The target is a GCN5 family acetyltransferase from Gammaproteobacteria. Its binding site spans exposed helices and neighbouring loops, where charged side chains lie among small hydrophobic patches.

Target sequence: MDVRHANESDFSEITEILNHYIVNTDARYFESEPISLESRKIWLAKFGQQTPHQMFVAVENNELLGFCCSQPYRPESAYDKTIEVSVYISPKSTSSGVGSLLYKHLFESLDAFDLHRAIAGIALPNDVSVSFHKKFNFKQVGIFDEYGLKNDKFISAIWLQKKL

Starting minibinder, 78 residues: YRMTLQEFLDVLDRFARAVPEEISKIDDPAERIKALVRMFYSGGEYELDRDLVRAAARARGVDAAAQDELIDEVAAAQ

Structure prediction before any mutation:
């Protein structure tokens, strides 16, 4: 299993993984419909190597096992030292430790930048993701109870913060 | 987040490679960079940096009047 920065050849598989979670789960509750590759490319092209806003992929035997990213929390300059992180595992992956290897590479790369905090929001229930983030030194900030709405179902999310 | 000029130019170059259908139709350098800049700011992840946009447009050979028009149009779309 190899972890590297995402590139344009990964965008189709990344889009497919995201659309899986959009359609079949609550994990990406802020998007209600699958998004075309053409539209998704606009977002994907913003990640780079010389910016705190990065995307890594995990690959094995020419299969994309998952990806993670850091992105701006909000556009206002007050949040310039804060990033929001997320990780998605391919539904086809049978490998263990993919998320851990992804976050290890992401946070090691982020050491080069003047960042202060990382945050992550996790749709509930998801004990696996919550435990995983806590192992990476995230601490719970709080729970937004039923604050999202997707497919006529209210979605709760736990928010966690890591000191960088 | 405040990008350096080189970071921003790198992002715009990645856009041109990632979405070539929309960009390949545009021959005019001023219209091309306008489209790329609009796409960059369309997601709302970044606050408009007028000085950065002007510098990037200048680096691609866009004259001062076209730079002003670009900035005004991007600002109006916010």
């Amino acid at each position: 299993m190899d972890v590297r920065h995402a590139n344009e050849s990964d965008f189709s598989e990344i889009t497919e993984i995201l659309n899986h979670y959009i359609v079949n789960t609550d994990a990406r509750y802020f998007e209600s419909e699958p998004i075309s590759l053409e539209s998704r490319k606009i977002w994907l092209a913003k990640f780079g190597q010389q910016t705190p806003h990065q995307m890594f992929v995990a690959v094995e035997n020419n299969e994309l096992l998952g990806f993670c990213c850091s992105q701006p929390y909000r556009p206002e300059s007050a949040y310039d030292k804060t990033i929001e992180v997320s990780v998605y595992i391919s539904p086809k992956s049978t490998s263990s430790g993919v998320g851990s290897l992804l976050y290890k590479h992401l946070f090691e790369s982020l050491d080069a930048f003047d960042l202060h905090r990382a945050i992550a929001g996790i749709a509930l229930p998801n004990d696996v993701s919550v435990s995983f983030h806590k192992k990476f030194n995230f601490k719970q900030v709080g729970i937004f109870d039923e604050y999202g709405l997707k497919n006529d179902k209210f979605i709760s999310a736990i928010w966690l913060q890591k000191k960088l | 987040y405040r990008m350096t000029l080189q970071e921003f130019l790198d992002v715009l170059d990645r856009f041109a490679r990632a979405v070539p259908e929309e960009i390949s139709k545009i021959d005019d350098p001023a219209e091309r960079i306008k489209a790329l800049v609009r796409m960059f700011y369309s997601g709302g992840e970044y606050e408009l940096d007028r000085d950065l946009v002007r510098a990037a447009a200048r680096a691609r050979g866009v004259d001062a009047a076209a730079q002003d028009e670009l900035i005004d149009e991007v600002a109006a779309a916010q």

All structures, and all gains or losses in binding, were computed rather than measured.

At the start, the binder's first helix lay against target Lys41, Ala45 and Lys46. A binder loop carrying Glu45, Tyr46 and Glu47 reached target Lys46, His53, Pro72 and Pro75. Each design was made from the best one so far, called the parent.

## Design 1: Tyr1Phe/Arg14Glu

The takeaway for Tyr1Phe/Arg14Glu was that predicted binding deteriorated sharply. In the parent, Tyr1 rested on target Pro52 and His53 and made a backbone hydrogen bond to Asp80. Binder Arg14, in the first helix, hydrogen-bonded to the target backbone at Ala45 and Phe47. The variant could not be placed reliably. Glutamate cannot donate arginine's hydrogen bonds, a plausible cause, although the lost tyrosine hydroxyl may also have mattered.

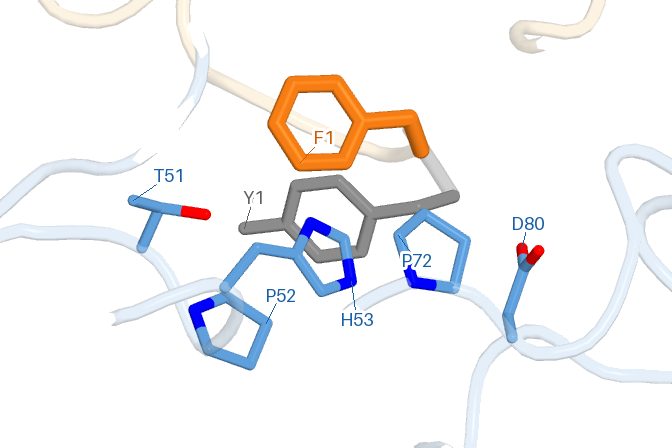
Tyr1Phe overlaid on the parent's pose, with the old side chain gray, the new one orange, and target residues including Pro52, His53 and Asp80 blue. Each close-up shows one of several predicted models, with close polar atoms joined by dashes; the discussion ignores those that don't recur across predictions.

## Design 2: Glu21Lys

With Glu21Lys, the binder was predicted to bind far less readily. Binder Glu21, in the second helix, had no consistent target partner, yet reversing its charge left no dependable model of the complex. The contacts did not explain this loss.

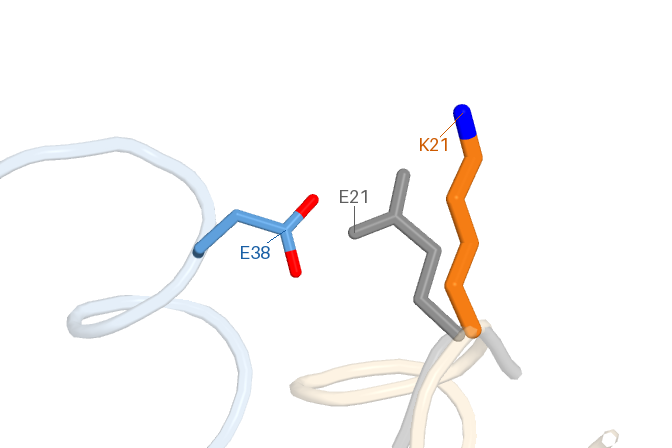
Glu21Lys overlaid on the parent's pose, with target Glu38.

## Design 3: Arg14Met/Glu47Pro

Arg14Met/Glu47Pro amounted to a large downgrade in modelled binding. Methionine could not supply binder Arg14's hydrogen bonds to the target backbone, and proline restricted the loop where binder Glu47 had leaned on target Pro75. Either could explain why no convincing arrangement emerged. The starting design remained the parent.

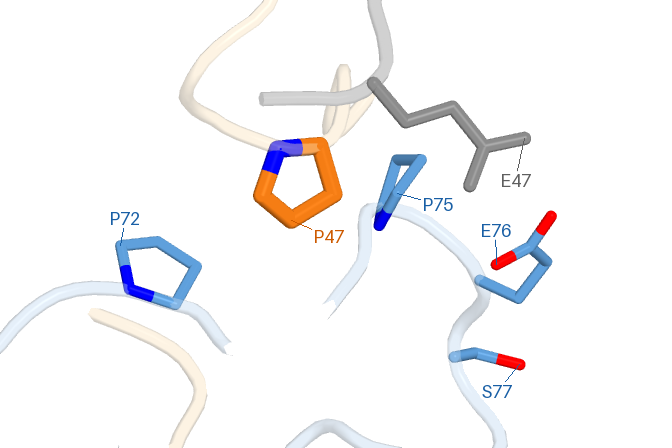
Glu47Pro with target Pro72, Pro75, Glu76 and Ser77.

## Design 4: Val19Leu

The Val19Leu variant was predicted to be better able to bind. In the loop after the binder's first helix, both side chains lay against target Lys41. Leucine reaches farther and may have covered the hydrocarbon part of that lysine more fully. This design became the parent.

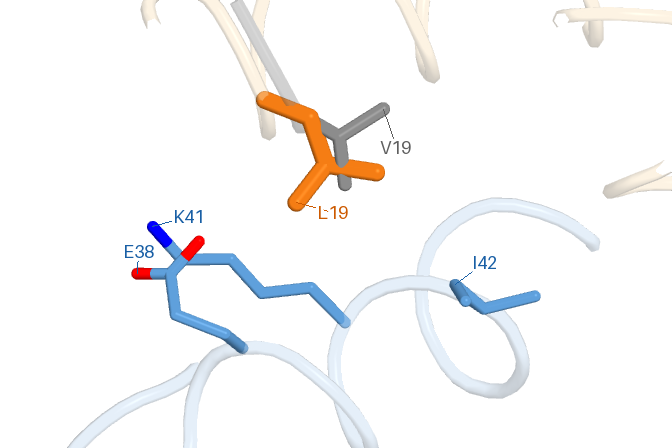
Val19Leu with target Glu38, Lys41 and Ile42.

## Design 5: Ala18His/Ser42Trp

Ala18His/Ser42Trp was unfavorable for predicted binding. Ala18, in the binder's first helix, had nestled against target Lys41 and made a backbone hydrogen bond to it; histidine instead touched and hydrogen-bonded to target Glu8. Binder loop residue Ser42 had grazed target Ile42, while tryptophan found no lasting partner. The added bulk apparently did not repay the lost contacts.

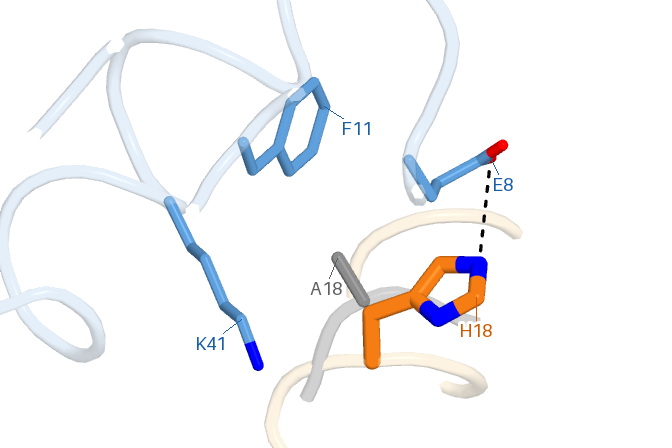
Ala18His with target Glu8, Phe11 and Lys41.

## Design 6: Met3Lys

For Met3Lys, the result was a steep fall in computed binding. Neither residue, near the binder's amino terminus, kept contact with the target. Nevertheless the binder shifted: its Tyr1 lost target His53 and Asp80, and its Arg14 lost the hydrogen bond to target Ala45. Methionine may have supported these contacts from within the binder.

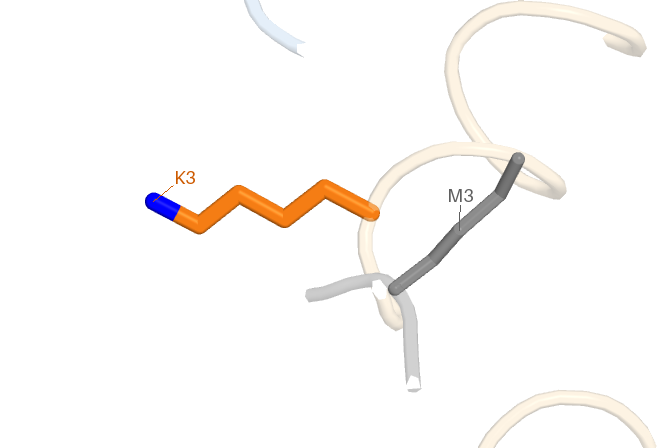
Met3Lys, with no target residue near enough to draw.

## Design 7: Gly44Leu/Glu45Tyr

Carrying Gly44Leu/Glu45Tyr, the binder was expected to bind less readily. Its loop position 44 only brushed target Pro75, before and after. Tyrosine at binder position 45 hydrogen-bonded to target Gln71 and lay against Gln71 and Pro72, but gave up the salt bridge to target Lys46. Binder Phe40 also stopped packing against that lysine, while binder Tyr1 gained target Thr51. A looser hold on the lysine may have outweighed the gains.

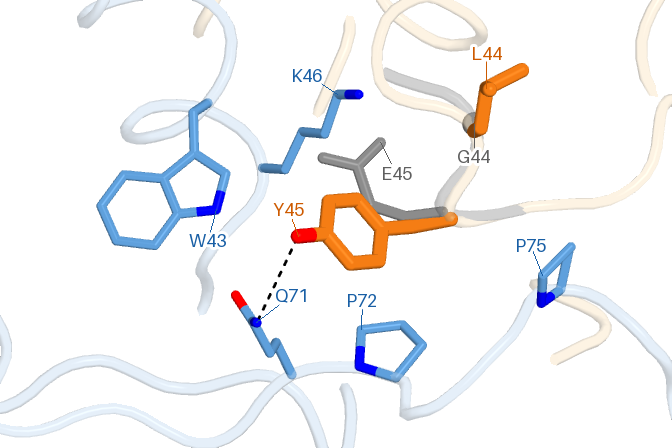
Gly44Leu/Glu45Tyr with target Lys46, Gln71, Pro72 and Pro75.

## Design 8: Phe15Met/Arg60Lys

Phe15Met/Arg60Lys counted as an upgrade to predicted binding. In the binder's first helix, Phe15 had covered target Ile42, Ala45 and Lys46, whereas methionine touched only Ala45. However, binder Arg14 gained target Glu8, and binder Leu19 gained target Ile42, so a slimmer residue may have let its neighbours settle closer. Position 60, in the binder's fourth helix, had no stable target contact either way, but its effect was not isolated. Both replacements were carried forward.

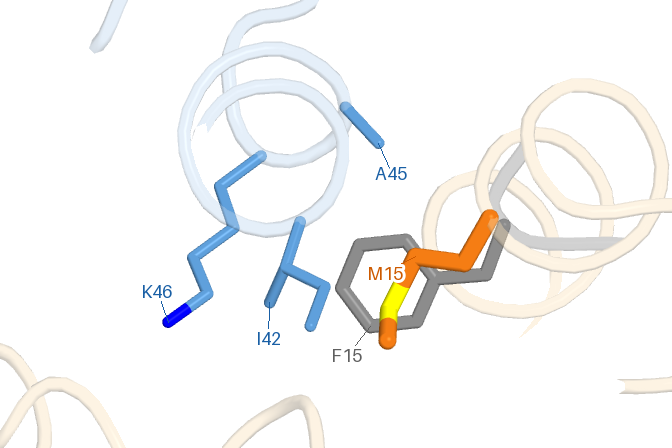
Phe15Met with target Ile42, Ala45 and Lys46.

## Design 9: Ala18Pro/Glu45Lys

Ala18Pro/Glu45Lys was predicted to leave the binder much less able to bind. No trustworthy complex was obtained. Proline may have distorted the helix where binder Ala18 met target Phe11 and Lys41, and the new lysine put a positive charge where glutamate had paired with target Lys46.

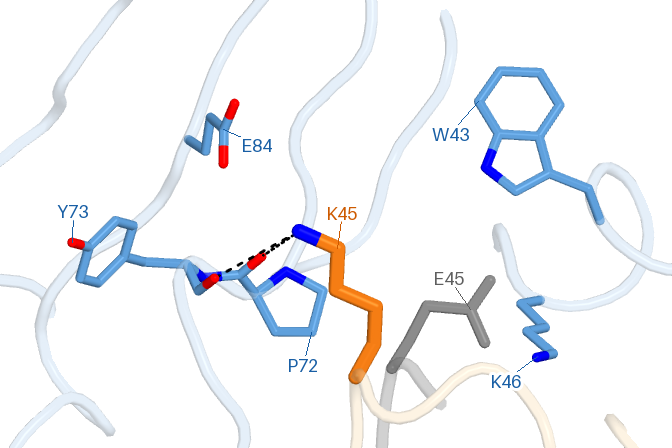
Glu45Lys with target Trp43, Lys46 and Pro72.

## Design 10: Met15Leu/Leu19Val

Met15Leu/Leu19Val was roughly neutral for modelled binding. Binder Leu15 kept target Ala45 and added Ile42. Binder Val19 only skimmed target Glu38, Lys41 and Ile42, which leucine had packed against. Binder Arg14 also lost target Glu8, and binder Ala18 lost target Phe11 and its hydrogen bond to Lys41. Gains and losses may have cancelled, and the parent was retained.

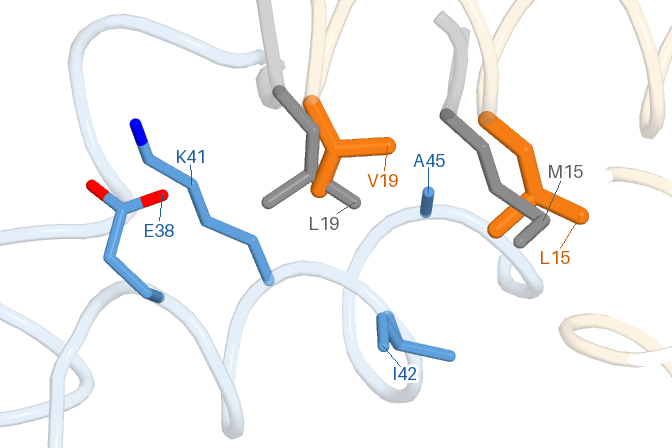
Met15Leu/Leu19Val with target Glu38, Lys41, Ile42 and Ala45.

## Design 11: Glu7Pro/Leu19Arg

The upshot of Glu7Pro/Leu19Arg was that predicted binding deteriorated. Proline, in the binder's first helix, still touched target Thr51 but lost glutamate's hydrogen bond to it. Binder Arg19 kept target Ile42 and formed a salt bridge with Glu38 and a hydrogen bond to its backbone, but left Lys41. Helix strain or lost packing may have cost more than the charge pair returned.

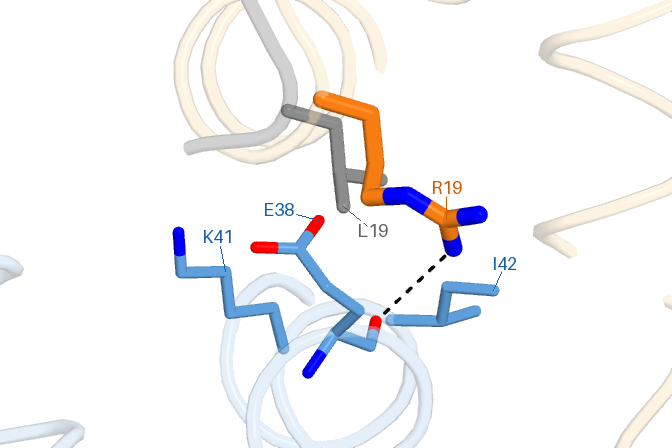
Leu19Arg with target Glu38, Lys41 and Ile42.

## Design 12: Tyr1Lys/Glu45Val

After Tyr1Lys/Glu45Val, the binder was computed to bind far less readily. Its position on the target became uncertain. Lysine removed the ring that had met target Pro52 and His53, and valine could form no salt bridge with target Lys46. Either loss could have been responsible.

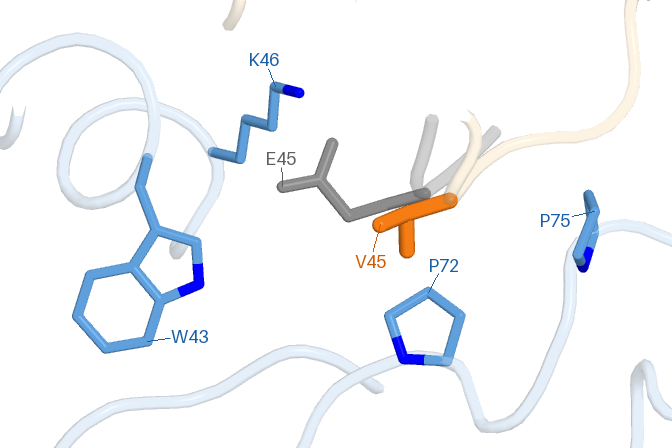
Glu45Val with target Trp43, Lys46, Pro72 and Pro75.

## Design 13: Val11Phe/Met15Gln

Val11Phe/Met15Gln was a severe downgrade to expected binding. These binder residues, a helical turn apart, had rested on target Lys46 and Ala45 respectively, and the variant had no credible placement. Phenylalanine may have crowded the interface, or glutamine may have been too polar for the target's alanine.

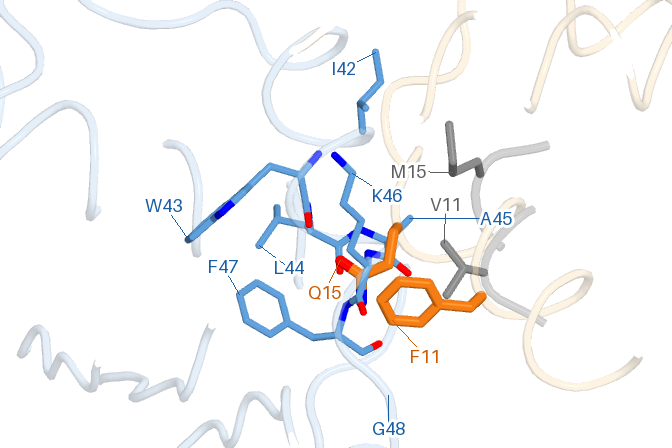
Val11Phe/Met15Gln overlaid on the parent's pose, with target residues Ile42 through Gly48.

## Design 14: Met15Ile/Glu45Gln

The Met15Ile/Glu45Gln variant was modelled as better able to bind. Binder Ile15 stayed on target Ala45. Binder Gln45 exchanged the salt bridge with target Lys46 for a hydrogen bond and lay against target Trp43, while binder Ser42 gained a backbone hydrogen bond to the same lysine. Binder Arg14 lost target Glu8, and binder Ala18 lost target Lys41. The new hydrogen bonds may have compensated, though isoleucine could share the credit. This design became the parent.

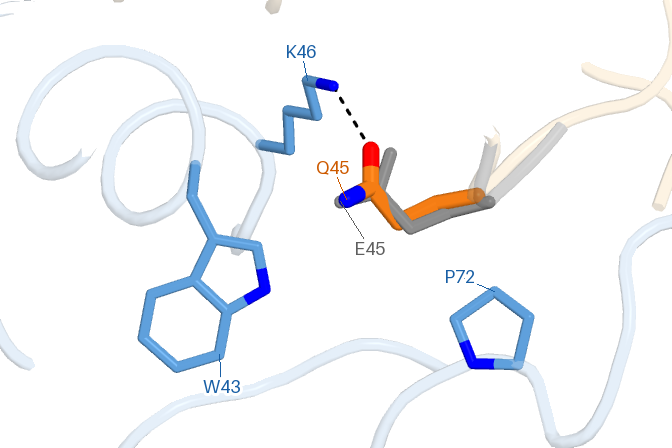
Glu45Gln with target Trp43, Lys46 and Pro72.

## Design 15: Arg2Asn/Ala18Arg

Arg2Asn/Ala18Arg was strongly unfavorable for computed binding. Binder position 2 remained at the fringe of target Asp80. Binder Ala18 had touched only target Phe11; arginine added Lys41, Ala45 and a salt bridge with Glu8. Yet binder Ile15 lost target Ala45, and binder Ser42 lost its bond to target Lys46. The new contacts may have displaced more useful ones.

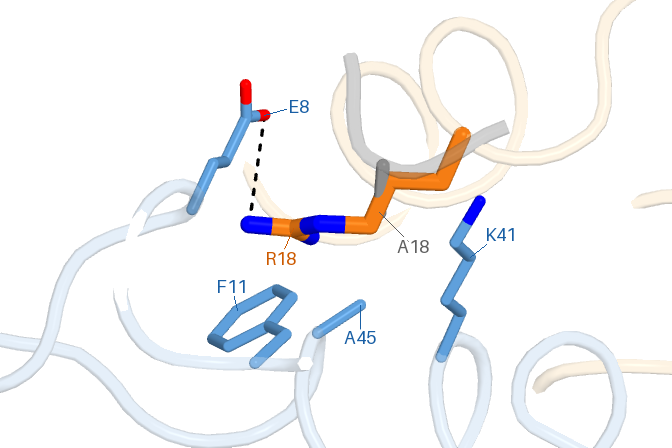
Ala18Arg with target Glu8, Phe11, Lys41 and Ala45.

## Design 16: Tyr1Leu/Glu7Ser

The takeaway for Tyr1Leu/Glu7Ser was a large drop in predicted binding. Binder Leu1 kept target Pro52 and the backbone hydrogen bond to Asp80, but lost Thr51 and His53. Binder position 7 scarcely reached target Gln50 in either form. This suggested that tyrosine's broad ring mattered, although serine could also have weakened the first helix.

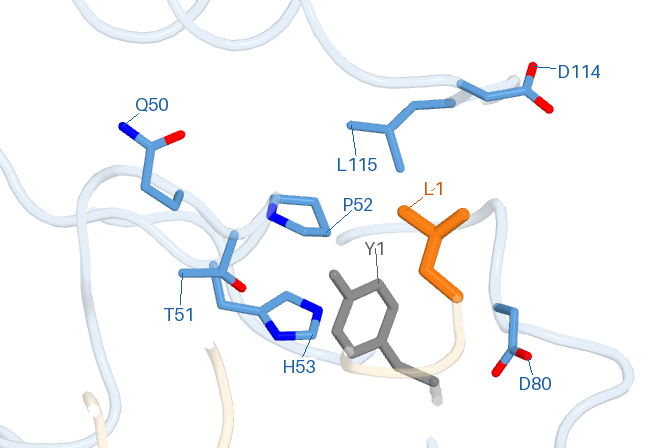
Tyr1Leu with target Thr51, Pro52, His53 and Asp80.

## Design 17: Gln45Asp/Glu47Arg

With Gln45Asp/Glu47Arg, the binder was predicted to bind less readily. Binder Asp45 restored a salt bridge to target Lys46, and binder Ala18 regained target Lys41. However, the packing against target Trp43 disappeared, as did binder Ser42's hydrogen bond. Binder Arg47 stayed on target Pro75. Aspartate may have been too short to fill glutamine's role, or the charge reversal at position 47 may have hurt.

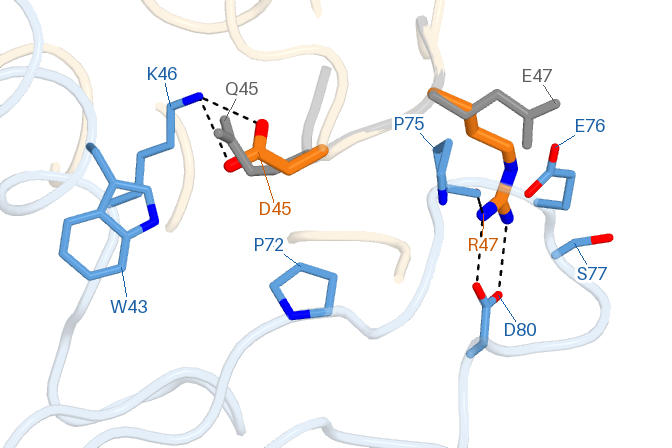
Gln45Asp/Glu47Arg with target Trp43, Lys46 and Pro75.

## Design 18: Leu19Arg/Tyr46Val

Leu19Arg/Tyr46Val represented a major downgrade to modelled binding. No reliable bound arrangement was found. Binder Tyr46 had hydrogen-bonded to target His53 and lain against His53 and Pro72, a role for which valine has neither the hydroxyl nor the reach. Arginine may also have disturbed binder Leu19's fit against target Glu38, Lys41 and Ile42. The parent was kept.

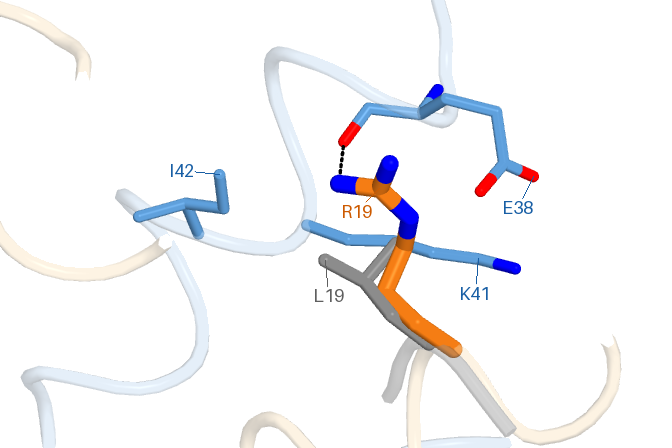
Leu19Arg with target Glu38, Lys41 and Ile42.

## What the predictions favored

Design 14 was the best overall, carrying Phe15Ile/Val19Leu/Glu45Gln/Arg60Lys. Its predicted binding was far better than that of the starting design, and its interface was modelled with confidence.

Final sequence: YRMTLQEFLDVLDRIARALPEEISKIDDPAERIKALVRMFYSGGQYELDRDLVRAAARAKGVDAAAQDELIDEVAAAQ

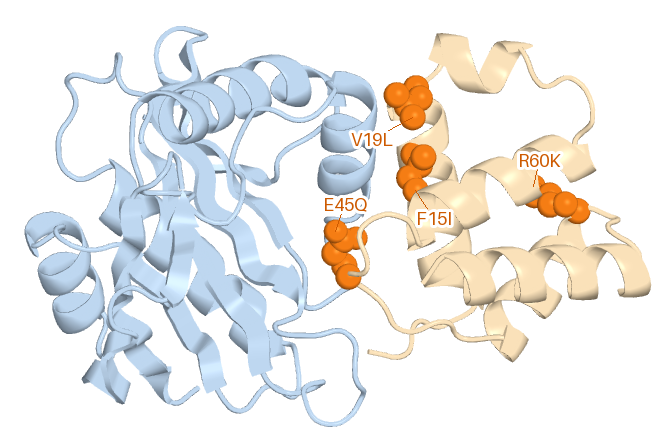
The whole final complex, with the target pale blue, the binder pale orange, and the side chains of Phe15Ile/Val19Leu/Glu45Gln/Arg60Lys as orange spheres.

Against the target helix running from Glu38 to Lys46, the predictions favored moderately sized hydrophobic side chains: binder Val11, Ile15 and Leu19, backed by Met39 and Phe40. Only Leu19's benefit was isolated; most other preferences were inferred from paired replacements. Target Lys46 was best served by hydrogen bonds from binder Gln45 and the backbone of binder Phe40 and Ser42. The predictions also favored keeping tyrosines at binder positions 1 and 46 beside target His53, a hydrogen-bond donor such as arginine at 14, and a small residue at 18.

They argued against proline in the binder's first helix or contact loop, bulk at positions 11 and 18, and valine, tyrosine or lysine at 45. Designs that gained a salt bridge while giving up existing packing fared worse. Even binder Met3 and Glu21, which had no lasting target contact, were best spared replacement by lysine.